The target is the head-to-tail stopper.

Target sequence: MTATKFRKKPVEIEAMQLTKSNAAEVKGWVESFYDGRVVMRGGPQGGSRNATLIIRTLEGDHVASVGDFVIRGVQNEAYPCKPDIFAATYEAVQP

Starting minibinder sequence: MNELIETLKRLRDRAEEYKRRGNPTEEENKAFAEEIVRDLEEVLRRFPNLSEEIREEIEIQIKWAKAGIGEPQDHIDFFNFIIKKAEQ

Modelled complex:
Amino acid sequence: MTATKFRKKPVEIEAMQLTKSNAAEVKGWVESFYDGRVVMRGGPQGGSRNATLIIRTLEGDHVASVGDFVIRGVQNEAYPCKPDIFAATYEAVQP
Amino acid sequence: MNELIETLKRLRDRAEEYKRRGNPTEEENKAFAEEIVRDLEEVLRRFPNLSEEIREEIEIQIKWAKAGIGEPQDHIDFFNFIIKKAEQ
Repeated sequence: MTATKFRKKPVEIEAMQLTKSNAAEVKGWVESFYDGRVVMRGGPQGGSRNATLIIRTLEGDHVASVGDFVIRGVQNEAYPCKPDIFAATYEAVQP
Repeated sequence: MNELIETLKRLRDRAEEYKRRGNPTEEENKAFAEEIVRDLEEVLRRFPNLSEEIREEIEIQIKWAKAGIGEPQDHIDFFNFIIKKAEQ
């Protein structure tokens, strides 16, 4: 008896990479589709400015740091993805 | 410079007092952020000779506070940061 093989259907997602310059836009974008609570911490810490997006879910907090991608899932969930994982996992949709 | 630092310290102390009250509602935090915006805009008007570095940091903080970025501790950290720069 062996497991049955399946292939995942391809889906397109939206994402924004969190940067120091777009933190306000990322927060507003996530709030536009995510029904749960979103908090963004931000300000200078130790002489350099930083931003941290906290996405509260029933299963716990998901945290995105500057450099991470924030992904809009197909069911309007929001979650972070490290940039190296994002590069390995996603490609831009061609026009 | 001493007047600037004294002003920033008063604003920091107010932010520390706000945080100590604990358990703010989302509306209370928004109202506090709006106070921070007004106070920082007044700092820019009152002290036109700020260094470029300090001015730029204040302008970024205003933009972030208007967007709802920052919990009370973040505002306290900002004021301590600017006070330290102004004391140079």

All structures and outcomes described here were predicted by computation, and none was measured in an experiment.

## Variant 1: positions 60 and 63

I60→V/K63→Y sent computed binding far down from the starting design. In the binder's third helix, I60 had rested against target R49, while K63 only grazed target S21. The variant could not be placed reliably on the target. Valine may have been too short or tyrosine too bulky, but the pair could not separate these effects.

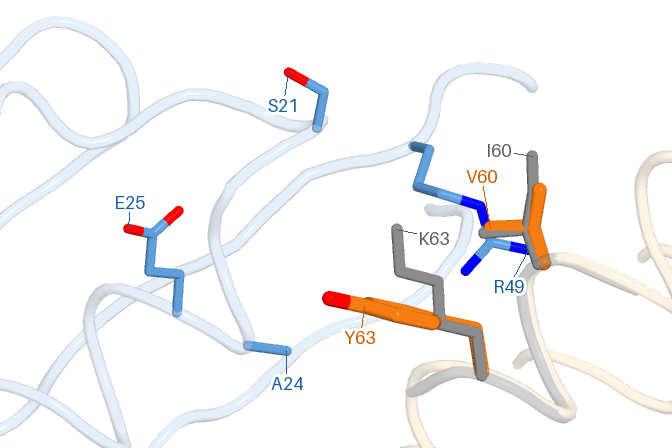
I60→V/K63→Y laid onto the earlier design's pose, with old side chains gray, new ones orange, and target S21, A24, E25 and R49 blue. The close-ups each come from a single predicted structure, whose polar contacts are dashed; the text goes by what most predictions agree on, which may be fewer bonds.

## Variant 2: positions 57 and 77

E57→R/D77→N was computed to be strongly unfavorable. Binder E57 had formed a salt bridge and a backbone hydrogen bond with target R49, whereas D77 hardly reached target P44. No dependable complex emerged, plausibly because an attraction between opposite charges had become a repulsion between arginines.

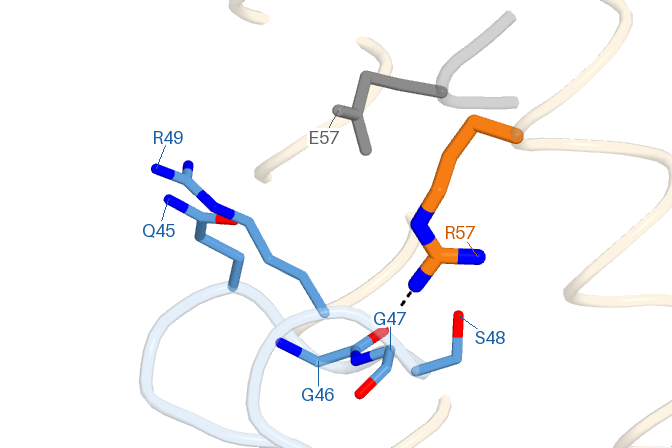
E57→R beside the target loop from Q45 to R49.

## Variant 3: positions 78 and 81

With F78→N/F81→M, computed binding went down. Both phenylalanines, in the binder's fourth helix, had lain against target P44, and F81 also met target G47. Aromatic rings suit the shallow surfaces of proline and glycine, so their loss may explain why the variant's placement became uncertain.

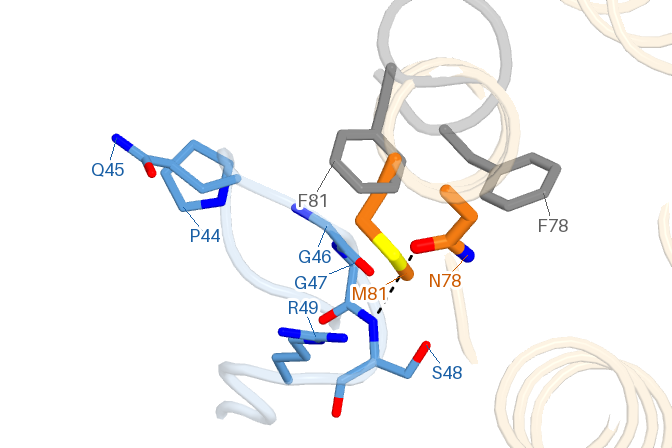
F78→N/F81→M with target residues P44 through R49.

## Variant 4: positions 63 and 84

K63→Q/K84→E left computed binding essentially unchanged and was not kept. Binder position 63 traded a glancing contact with target S21 for one with A24, and position 84 had no lasting partner before or after. Binder W64 also lost its contact with target G43. Neither lysine appeared important in this arrangement.

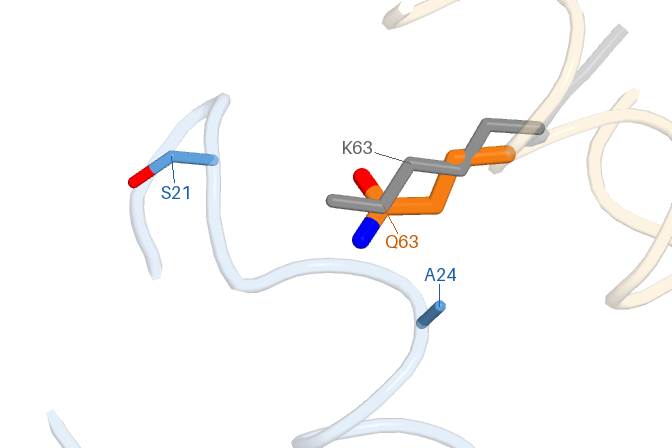
K63→Q near target S21 and A24.

## Variant 5: positions 69 and 73

I69→L/Q73→H was computed to be unfavorable. From a binder loop, I69 had nestled against target A23, A24 and M40, while Q73 only skimmed target R41. The variant had no well-defined position on the target. Leucine branches farther from the backbone than isoleucine and may have fitted this nonpolar patch less well, although the histidine could also have contributed.

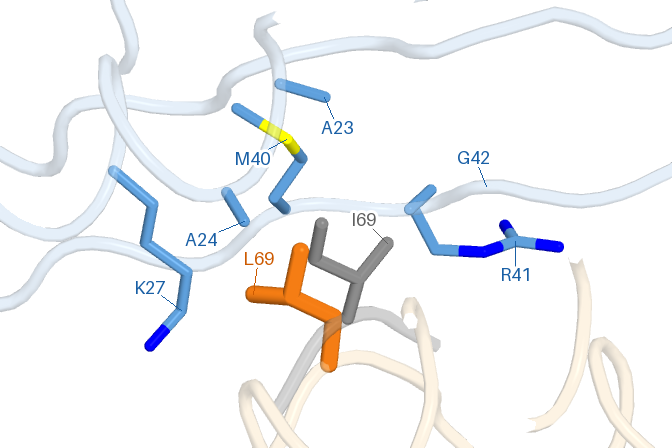
I69→L laid onto the earlier design's pose, near target A23, A24, M40 and R41.

## Variant 6: positions 63 and 69

After K63→E/I69→L, computed binding went down, and the complex was uncertain. As in variant 5, the binder's contact with target A23, A24 and M40 was at stake, which cast suspicion on the shared leucine. The charge reversal near target S21 remained another possible cause.

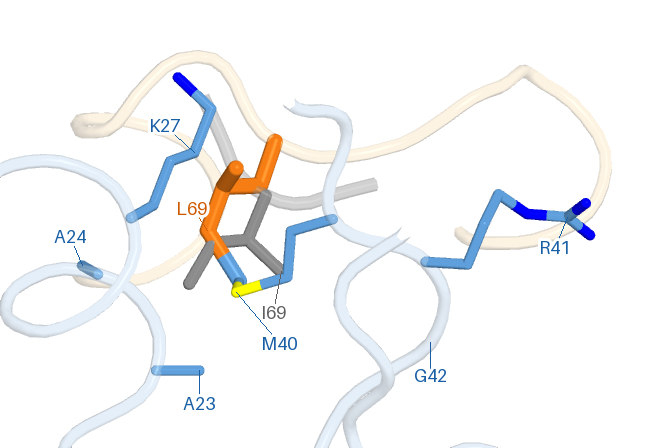
I69→L among target A23, A24, K27 and M40.

## Variant 7: positions 61 and 64

Q61→H/W64→N was computed to be strongly favorable, and the variant replaced the starting design as the running best. In the third helix, Q61 had hydrogen-bonded to target R49, and W64 had spread across target A23, G42, G43, R49, N50 and A51. Their replacements did less: H61 brushed target S48, and N64 leaned on target M40.

The binder, however, shifted. Its E56 gained a salt bridge to target R49, and its E57 exchanged a backbone hydrogen bond with R49 for hydrogen bonds with target S48. Binder I69 left target A23 and A24 but stayed on M40. Removing the bulky tryptophan may have let the helix settle better against the target loop, although this variant alone could not divide the credit between the edits.

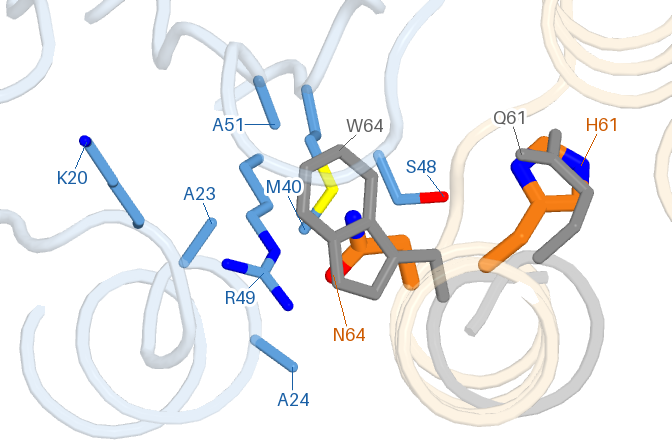
Q61→H/W64→N with target A23, M40, S48, R49 and A51.

## Variant 8: positions 56 and 57

E56→K/E57→Q drove computed binding far down from the new running best. Both binder glutamates had formed salt bridges with target R49, and E57 had also hydrogen-bonded to target S48. Reversing one charge and removing the other probably cost the binder its hold on the arginine, and no reliable arrangement was found.

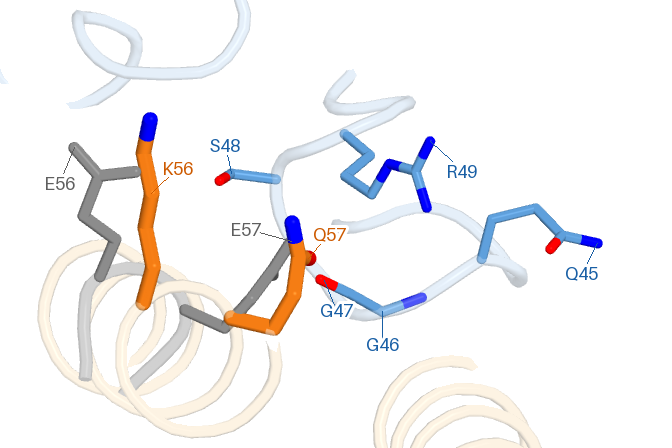
E56→K/E57→Q facing target residues Q45 through R49.

## Variant 9: position 81

The single edit F81→D was computed to be highly unfavorable. The phenylalanine had covered target G46 and G47, but aspartate made no sustained contact. Binder E57 also lost hydrogen bonds to target S48. Glycines leave their backbone open to a flat ring, and this packing may have steadied the loop for the neighboring polar contacts.

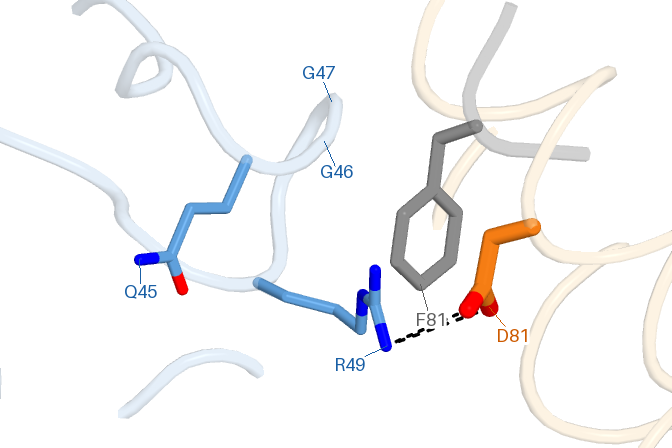
F81→D next to target Q45, G46, G47 and R49.

## Variant 10: position 64

N64→W restored the original tryptophan, and computed binding went down steeply. Where N64 had sat against target M40, the larger residue gave no trustworthy complex. Because binder H61 remained, this comparison isolated position 64 and suggested that the shifted interface had little room for an indole ring.

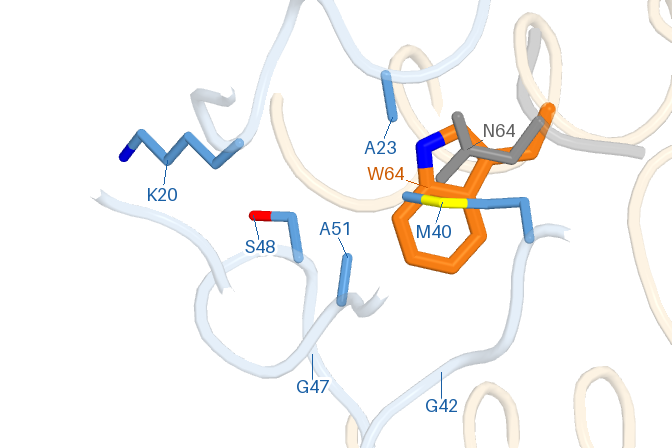
N64→W amid target A23, M40, G42, S48 and A51.

## Variant 11: positions 71 and 78

For E71→D/F78→W, computed binding went far down. Binder E71 had lain along target R41 from the loop, and F78 had made only light contact with target G46 and S48. The variant's placement was unresolved. The shorter acid may have lost its reach, or tryptophan may have crowded the target loop.

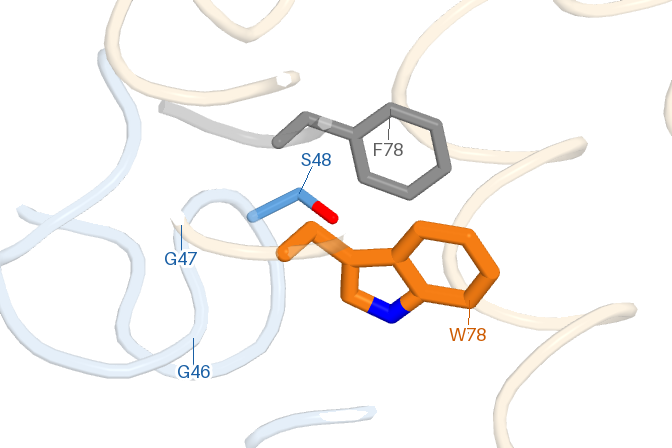
F78→W beside target G46, G47 and S48.

## Variant 12: positions 57 and 69

E57→D/I69→F held computed binding about level and was not carried forward. Binder D57 kept the salt bridge to target R49 but gave up the glutamate's packing there and its hydrogen bonds to target S48. Binder F69 extended the contact with target M40 to R41 and G42.

Elsewhere, binder H61 and N64 gained hydrogen bonds to target S48, and binder E53 gained a backbone hydrogen bond to target R49. Gains and losses may have balanced, so neither edit was shown to be neutral alone.

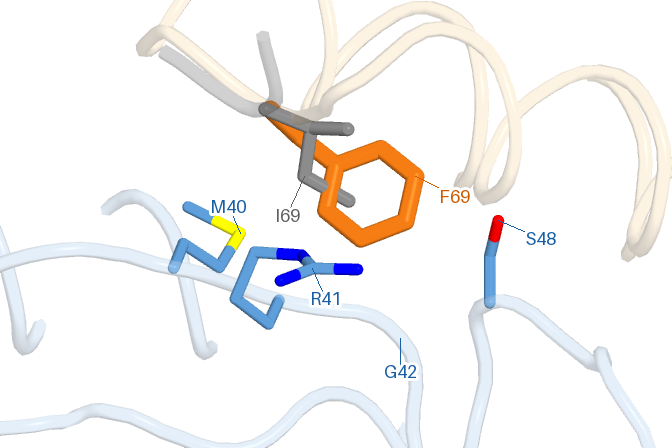
I69→F with target M40, R41, G42 and S48.

## Variant 13: positions 67 and 74

A67→R/D74→E was computed to be very unfavorable. Binder A67 had fitted against target A24, with a backbone hydrogen bond to target K27. Binder D74 had packed and formed a salt bridge with target R41 while hydrogen-bonding to the backbone of G42. Both edits lengthened side chains in apparently snug places, and either could explain why no clear binding geometry remained.

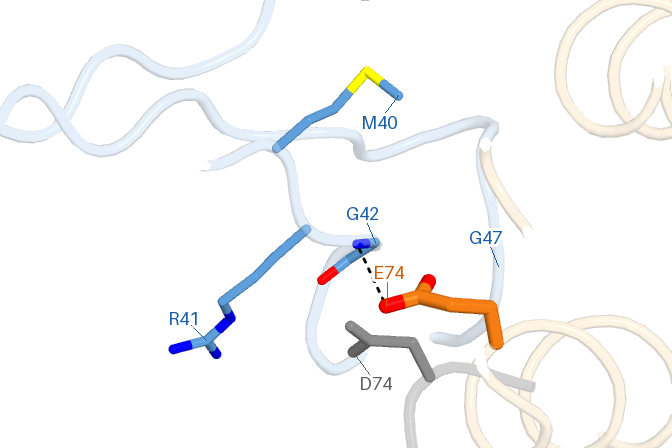
D74→E near target M40, R41, G42 and G47.

## Variant 14: position 69

With I69→L alone, computed binding went up, and the variant became the running best. Isoleucine had touched only target M40, whereas leucine also reached R41, perhaps because its branch lies farther out.

The same edit had appeared in the unfavorable variants 5 and 6. Those carried additional edits and preceded the shift, when position 69 still contacted target A23 and A24. Either difference could account for the contrast.

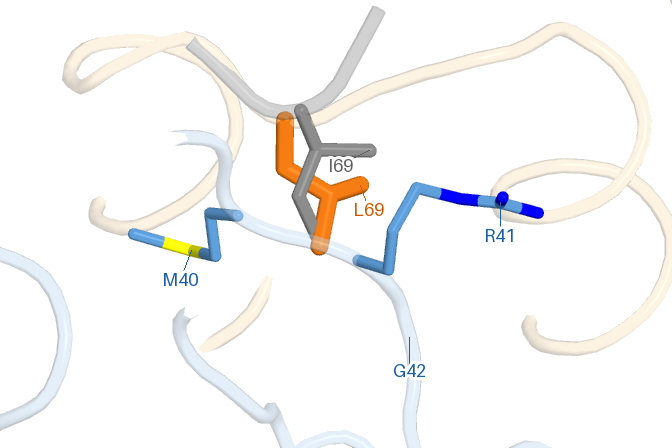
I69→L alongside target M40, R41 and G42.

## Variant 15: position 64 revisited

N64→W, now made with binder L69 in place, was computed to be strongly unfavorable. Replacing the asparagine that met target M40 again left the complex ill defined. The leucine had apparently done nothing to make room for the large ring.

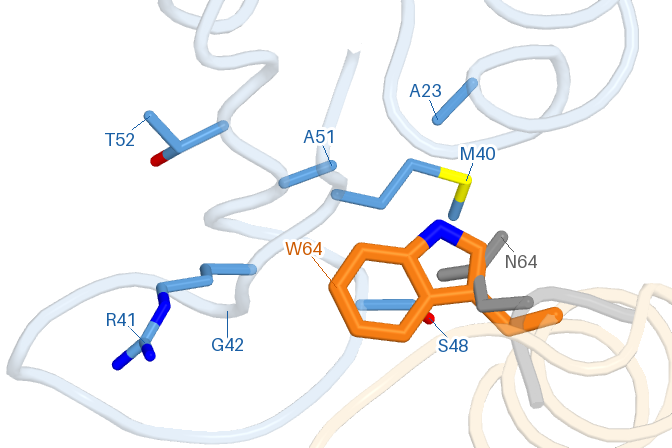
N64→W among target A23, M40, S48, A51 and T52.

## Variant 16: position 60

I60→K brought computed binding down sharply. Binder I60 had been tucked against target S21, S48 and R49, and the lysine variant could not be positioned with any certainty. The edit probably both removed a nonpolar support and put a positive charge beside the target's arginine.

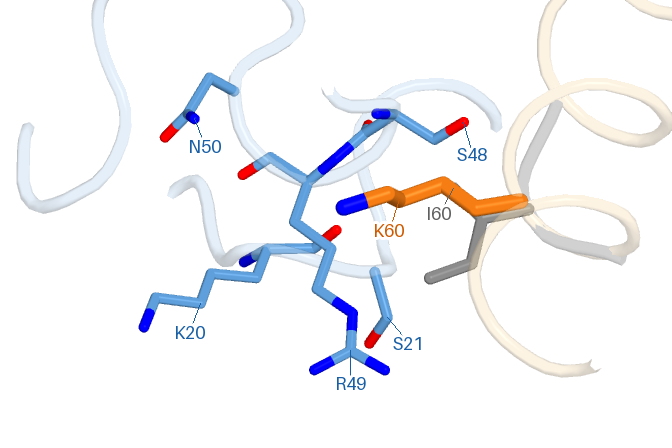
I60→K laid onto the earlier design's pose, near target K20, S21, S48 and R49.

## Variant 17: position 69

L69→P was computed to be unfavorable by a wide margin. Proline lost the leucine's contacts with target M40 and R41. Binder E57 also lost hydrogen bonds to target S48, although binder H61 gained one. Proline's short reach and constrained backbone may have altered the binder loop enough to disturb other parts of the interface.

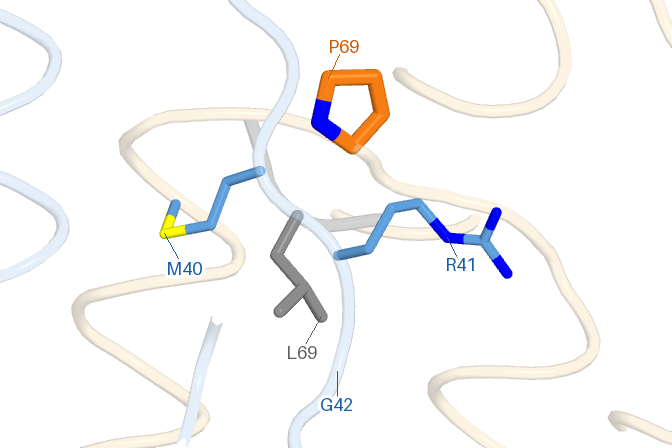
L69→P opposite target M40, R41 and G42.

## Variant 18: positions 57 and 77 revisited

With E57→K/D77→N, computed binding went far down. Binder K57 merely grazed target R49, without the glutamate's salt bridge or its hydrogen bonds to target S48. Binder E56 lost its own salt bridge to R49, and I60 came away from S48 and R49. Binder position 77 remained marginal near target G46 and G47, so the charge reversal was the likelier cause, although D77→N was never tested alone.

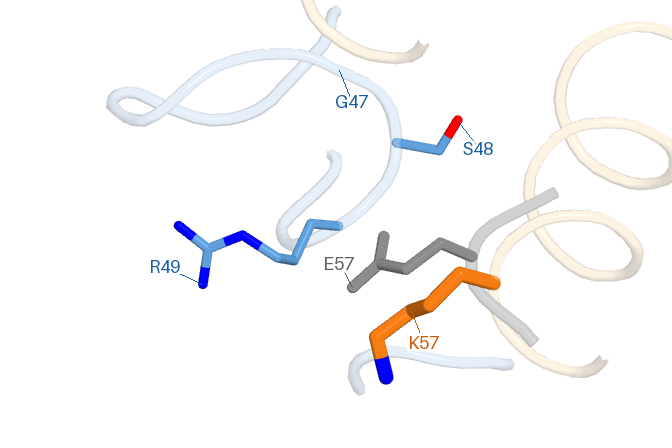
E57→K beside target G47, S48 and R49.

## What the predictions favored

The best design overall was variant 14, which carried Q61→H/W64→N/I69→L and was predicted to bind far better than the starting design.

Final sequence: MNELIETLKRLRDRAEEYKRRGNPTEEENKAFAEEIVRDLEEVLRRFPNLSEEIREEIEIHIKNAKAGLGEPQDHIDFFNFIIKKAEQ

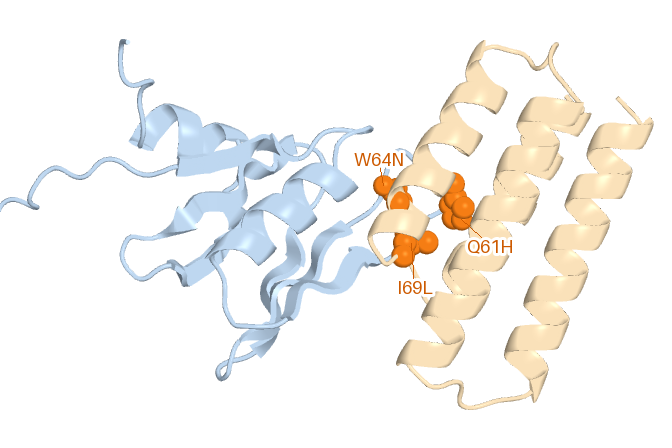
The whole final complex, with the target pale blue, the binder pale orange, and the side chains from Q61→H/W64→N/I69→L as orange spheres.

The final interface, which was modelled with confidence, centered on target R49 and R41, each met by acidic and nonpolar side chains. At R49, the predictions favored acids at binder positions 56 and 57 with isoleucine at 60, and E57 also hydrogen-bonded to target S48. At target M40 and R41, they favored a compact asparagine at binder position 64 and leucine at 69, while binder E71 and D74 supplied salt bridges to R41. Target G46 and G47 were best served by an aromatic ring at binder position 81.

Binder A67 added a close fit against target A24. Binder E26 and K63 formed salt bridges with target R37 and E25, respectively, although the value of those bridges was not tested.

The predictions argued against positive charge near target R49 and, in the binder, against tryptophan at 64, proline at 69 and aspartate at 81. Paired edits gave weaker grounds for preserving side-chain size at binder positions 67, 71, 74 and 78. Above all, the predictions favored side chains that suited the whole interface, even when a bulkier residue touched more of the target.